Engineer: A tryptophan on a helix marks the binding site of this HicA family toxin, from a type II toxin-antitoxin system in Nitrososphaerota.

The target: MSLRNHNWRDVVKVLSRSGFQITRQKGSHIQLSHNDGRYVTVPRHDPIKEPTLKSILEQAKITKEEFFKQL

The starting nanobody, numbered sequentially like the target: QLQLVESGGGLVQAGGSMRLSCAASGFSYINEMGWHRQAPGKQRELVAKILIDFPEYDDSVKGRFTISRDNTKNTVYLQMNSLKVEDTAVYYCAAIIYRDFGELTYWGQGTQVTVSS

How do they meet?

Analyst: That tryptophan, target W8, faces the binder's CDR2 loop, as do target R9, I22, Q25, I30 and R44. CDR1 reaches target S16, Q21 and I22, while CDR3 lies along the helix carrying target K13 and R17. All structures and outcomes here are computed, not measured.

Engineer: Relative to the start, is D53Q+D100Y a tighter or a looser binder?

Analyst: Tighter, by prediction. Both aspartates only graze the target. In CDR2, Q53 now hydrogen-bonds to target Q25, and in CDR3, Y100 hydrogen-bonds to target E66 and rests against Q70. Longer reach may help at either position, but the credit can't be divided. This design becomes the template, the best so far, on which further mutations are made.

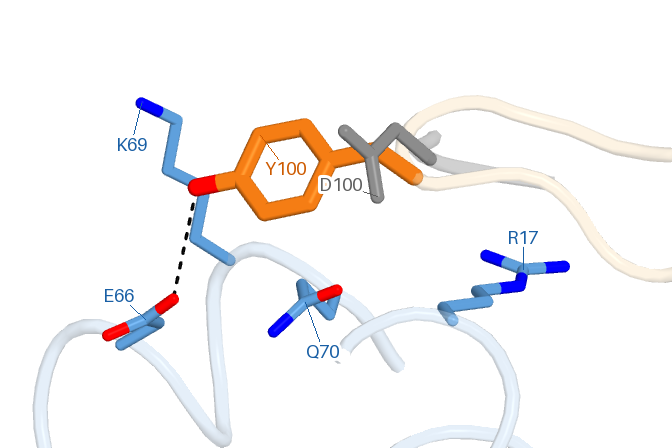
D100Y beside target R17, E66, K69 and Q70, with the old side chain gray, the new one orange and target residues blue. Dashes in these pictures mark polar contacts in a single prediction; the description keeps to bonds found in a majority of the models.

Engineer: Should I expect Y29W to boost binding?

Analyst: No, expect a large decline. In CDR1, Y29 lies against target Q21 and hydrogen-bonds to the backbone of I22. Tryptophan is bulkier and lacks the hydroxyl, but this design can't be placed reliably, so the cause is uncertain.

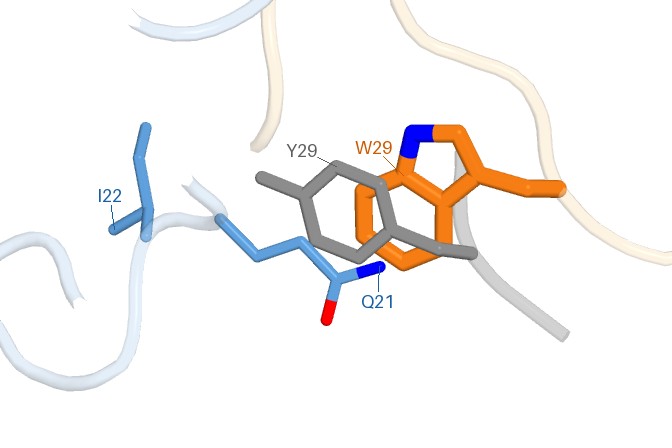
Y29W beside target Q21 and I22.

Engineer: If we swap in F54W, does the binder hold on any differently?

Analyst: Yes, it is predicted to hold on better. In CDR2, F54 nestles among target W8, Q25, I30 and R44, its backbone bonded to R9. Tryptophan keeps all that, reaches target I22 and hydrogen-bonds to Q25. Its broader ring system and NH group seem to suit this partly polar pocket. W54 joins the template.

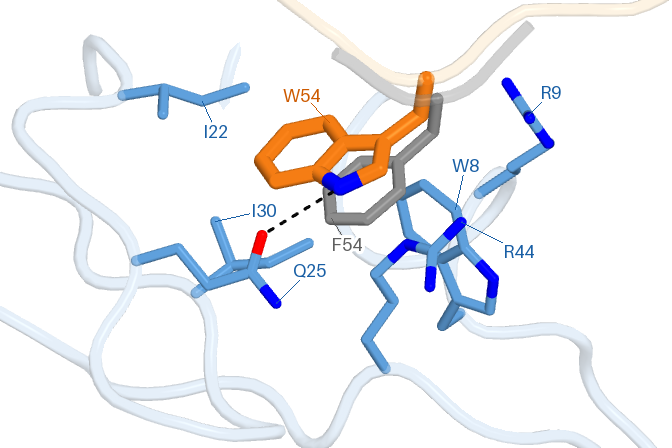
F54W among target W8, R9, I22, Q25, I30 and R44.

Engineer: After P55I, does it bind more or less avidly?

Analyst: Far less avidly, the prediction says. The backbone of P55, in CDR2, hydrogen-bonds to target R9, and with isoleucine no dependable pose emerges. Proline's rigid ring may hold the loop in shape.

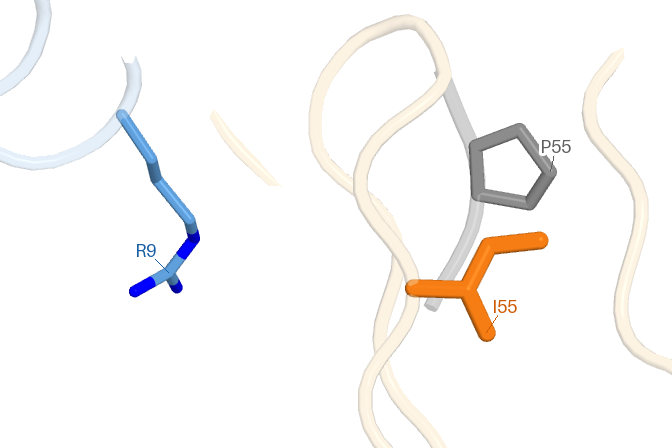
P55I beside target R9.

Engineer: Is Y29F+P55T tighter or looser than the template?

Analyst: Much looser, as computed. Phenylalanine lacks the hydroxyl that Y29 offers the backbone of target I22, and threonine replaces the proline bonded to target R9. The resulting pose is uncertain, and either mutation could be responsible.

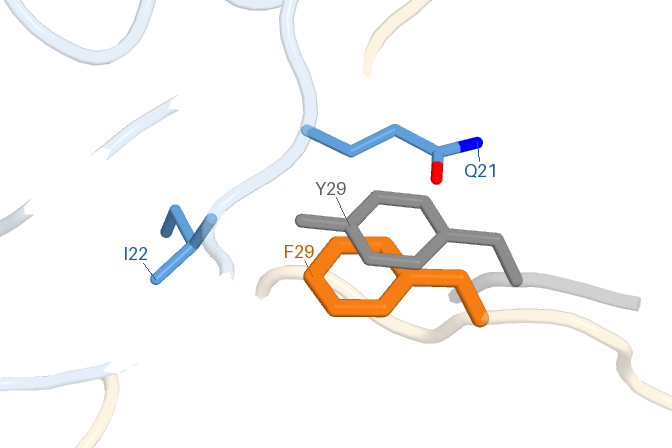
Y29F beside target Q21 and I22.

Engineer: Is a boost likely from Q53N+W54I?

Analyst: No, a steep decline is expected. The shorter N53 loses the hydrogen bond to target Q25. I54 still meets target W8, Q25, I30 and R44, but gives up the I22 contact and its own bond to Q25. Binder P55 also loses its bond to target R9. Both side chains may be too short, though their effects aren't separated.

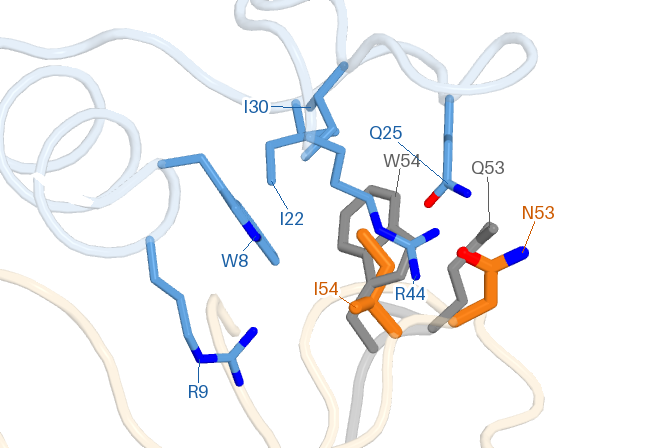
Q53N+W54I among target W8, R9, I22, Q25, I30 and R44.

Engineer: Does G102L change the binder's hold?

Analyst: Not really; the predicted hold is about the same. In CDR3, G102 makes a backbone hydrogen bond to target R17, which leucine merely brushes. That bond appears dispensable, but the template keeps glycine.

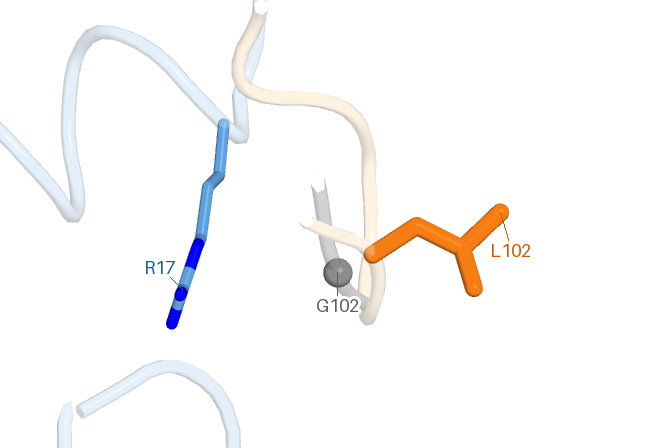
G102L beside target R17.

Engineer: With Y29N, is binding more or less avid?

Analyst: Much less avid, as modelled. Asparagine hardly reaches target Q21 and loses the bond to the I22 backbone. Binder L51 also parts from target W8 and I22, and binder W54 loses its backbone bond to target R9. This suggests that the tyrosine helps seat CDR2 as well.

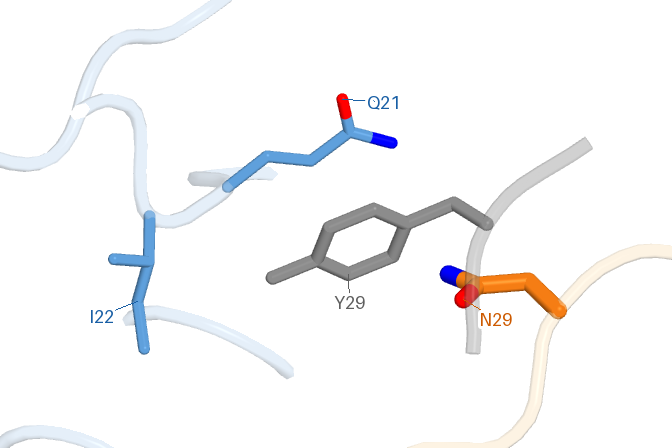
Y29N beside target Q21 and I22.

Engineer: Does L51I make a tighter or a looser binder?

Analyst: A far looser one, by prediction. In CDR2, L51 spans target W8 and I22. Isoleucine keeps only W8, and binder W54 loses its contact with I22 too. The two side chains are equal in size, so shape probably matters: branching nearer the backbone may fit poorly here.

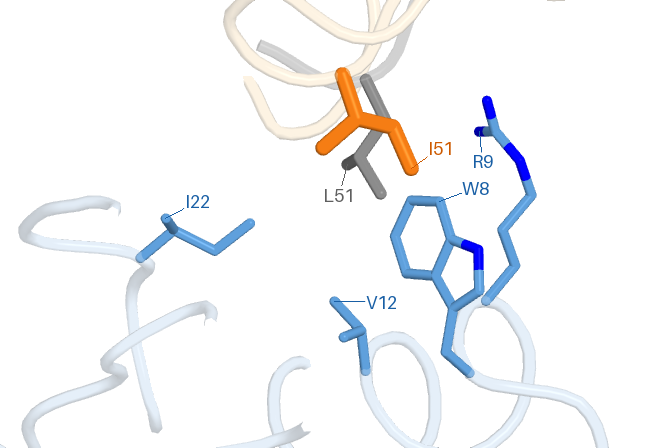
L51I among target W8, R9, V12 and I22.

Engineer: Should Y29S boost binding?

Analyst: No, expect a sharp drop. Serine makes no lasting contact with the target, and binder L51 slips off target I22. Serine has a hydroxyl, but presumably can't carry it as far as the strand without tyrosine's ring.

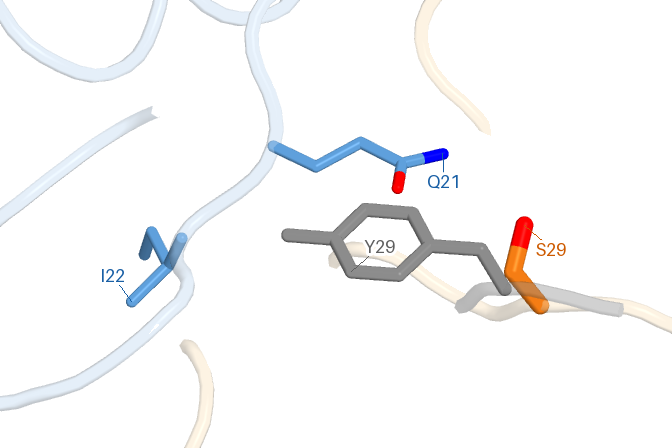
Y29S beside target Q21 and I22.

Engineer: And with Y29S+G102R, is the hold any different from the template's?

Analyst: Yes, it is predicted to lose much of its hold. S29 again has no stable partner, and R102 only skims target R17, without glycine's backbone bond. Binder F101 gains contact with target Q70, while binder W54 loses target I22. Since Y29S alone fares so poorly, it could explain the result; arginine brings no rescue.

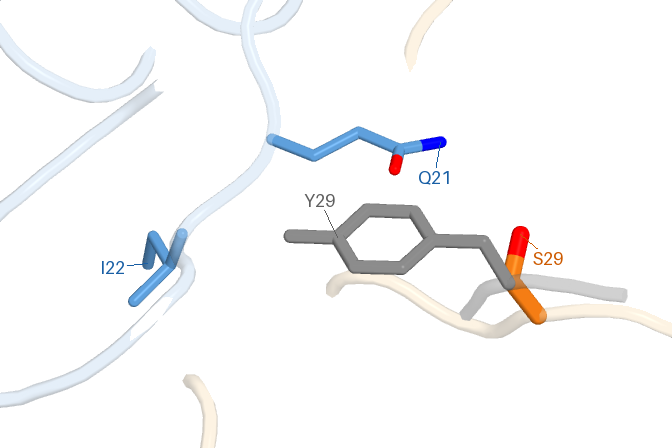
Y29S beside target Q21 and I22.

Engineer: After W54L+Y98D, does it bind more or less avidly?

Analyst: Far less avidly, as computed. In the template, W54 fills the pocket by target W8, and Y98 in CDR3 leans on target K13 and S16. Losing either aromatic surface could be costly, but the design has no trustworthy pose to show what happens.

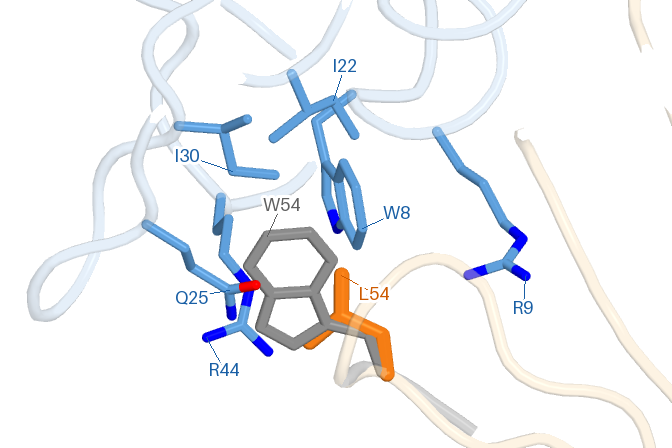
W54L among target W8, R9, I22, Q25, I30 and R44.

Engineer: Is Y100Q tighter or looser?

Analyst: Neither; predicted affinity roughly matches the template's. There, Y100 rests on target Q70 and shares a backbone-to-backbone hydrogen bond with R17, whereas glutamine only grazes both. The ring seems to contribute little, though Y100 stays.

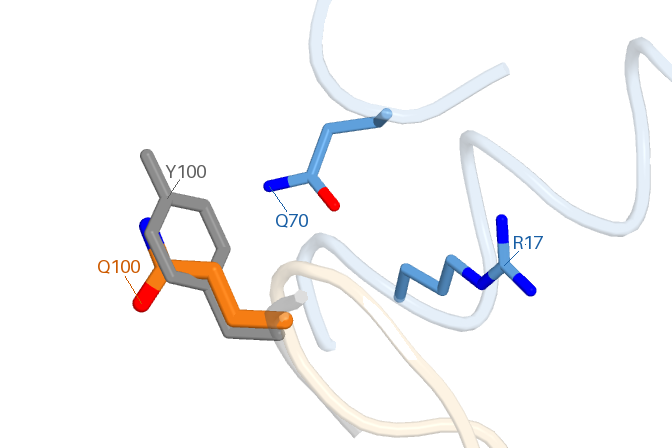
Y100Q beside target R17 and Q70.

Engineer: Should I expect a boost from F101Y?

Analyst: No, expect little change. In the template, F101 of CDR3 has no consistent target contact. Tyrosine hydrogen-bonds to target E66, lies against K69 and Q70, and bonds to Q70 through its backbone. The contacts don't explain why this brings no gain, and the template keeps F101.

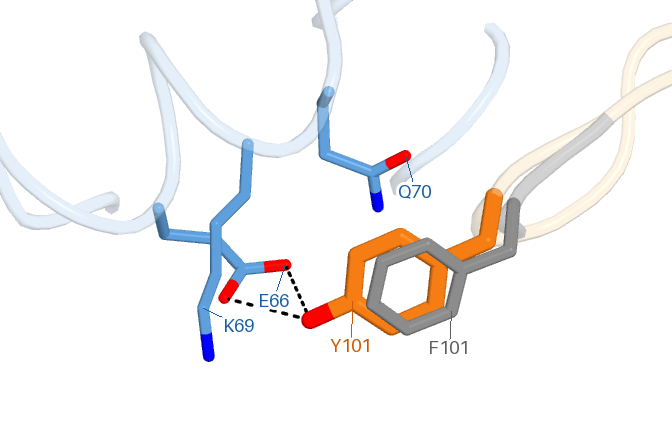
F101Y beside target E66, K69 and Q70.

Engineer: If we swap in L51G, does the hold change?

Analyst: Yes, the modelled hold is far weaker. Glycine removes the side chain that touches target W8 and I22. It may leave a hydrophobic gap or loosen the loop, but the pose is too uncertain to say.

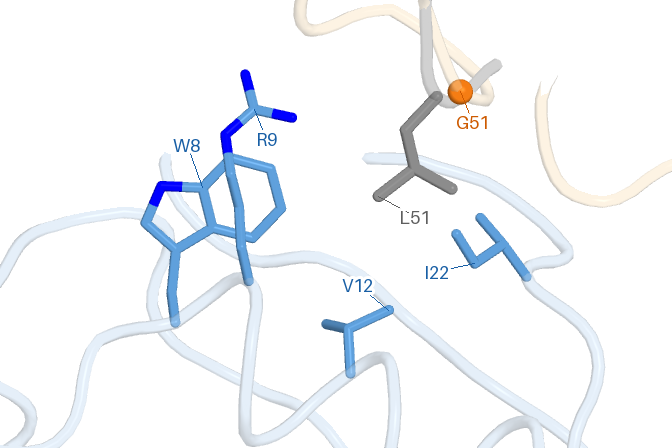
L51G, laid onto the template's pose, among target W8, R9, V12 and I22.

Engineer: Does I52F make binding more or less avid?

Analyst: Far more avid, the prediction says. In the template, I52 of CDR2 touches only target I22, while phenylalanine extends along I22, T23 and R24. The flat ring probably covers this strand more fully. Meanwhile, target R17 gains a bond to the backbone of binder R99 and loses its salt bridge with binder E103. F52 enters the template.

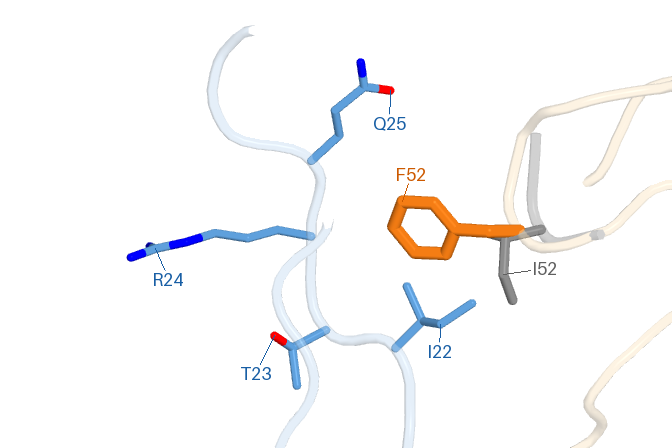
I52F beside target I22, T23, R24 and Q25.

Engineer: Against that template, is E56D+Y98N tighter or looser?

Analyst: Much looser, by prediction. In CDR2, D56 keeps the salt bridge to target R9 but loses glutamate's packing against it. N98 touches target S16 and R17, where tyrosine covers K13 and S16. Binder N31 and Y100 gain hydrogen bonds to target S16 and R17 respectively, and binder G102 loses its bond to R17. Lost packing may outweigh the new bonds, but neither mutation can be blamed alone.

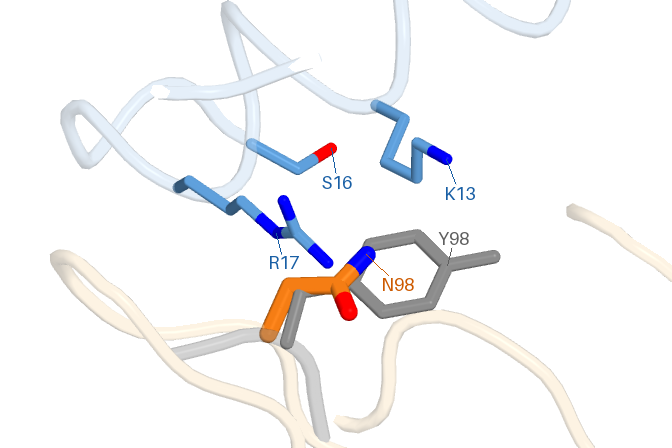
Y98N beside target K13, S16 and R17.

Engineer: Would Y29V boost binding?

Analyst: No, a decline is expected. Valine only brushes target Q21, and the bond to the I22 backbone is gone. A short hydrophobic side chain apparently can't replace tyrosine's reach and hydroxyl.

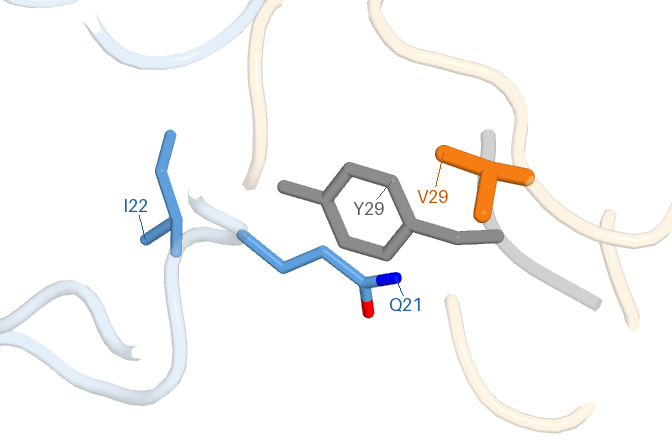
Y29V beside target Q21 and I22.

Engineer: With W54M+E103I, does the binder hold on any differently?

Analyst: Yes, it is predicted to lose hold. M54 still meets target W8, Q25, I30 and R44, but loses I22 and the bond to Q25. In CDR3, E103 forms a salt bridge with target K13 in this template, which uncharged isoleucine can't keep. Binder Q53 and G102 lose their hydrogen bonds, though binder F52 gains contact with target Q25. Target R9 pairs with binder E32 but also sits near the like charge of binder K49. Either mutation may drive the loss.

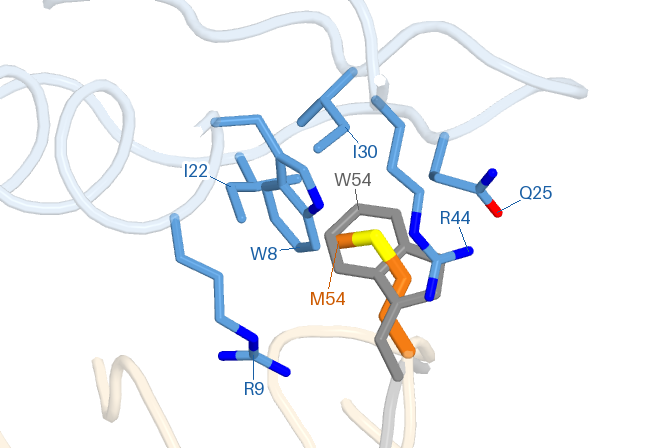
W54M among target W8, R9, I22, Q25, I30 and R44.

Engineer: Which design ranks highest overall?

Analyst: The one carrying I52F+D53Q+F54W+D100Y, which has a confidently modelled interface and is predicted to bind far better than the start.

Its sequence: QLQLVESGGGLVQAGGSMRLSCAASGFSYINEMGWHRQAPGKQRELVAKILFQWPEYDDSVKGRFTISRDNTKNTVYLQMNSLKVEDTAVYYCAAIIYRYFGELTYWGQGTQVTVSS

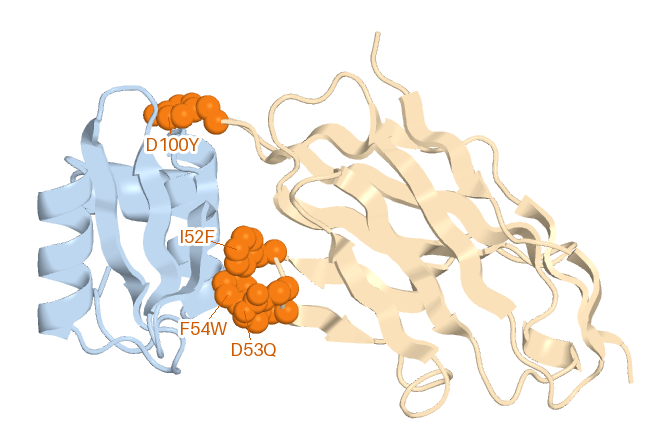
The whole final complex, with the target pale blue, the binder pale orange and side chains that differ from the start as orange spheres.

Engineer: So what does this target want from a binder?

Analyst: The predictions favor close hydrophobic and aromatic packing around target W8 and I22, chiefly from CDR2. That means leucine at binder position 51, phenylalanine at 52 along the target strand, and tryptophan at 54 filling the pocket and bonding to target Q25. They also favor proline at 55 and, in CDR1, tyrosine at 29 reaching the target backbone.

Support for binder Q53 against target Q25, E56 against R9, and Y98 and E103 against K13 is less certain, since those positions change only in paired mutations. Binder positions 100 to 102 tolerate the single mutations tried, and extra contacts there need not raise predicted affinity.

The predictions argue against replacing Y29 or P55, shrinking L51 or moving its branch, and, more tentatively, trading the aromatic rings at 54 and 98 for smaller side chains.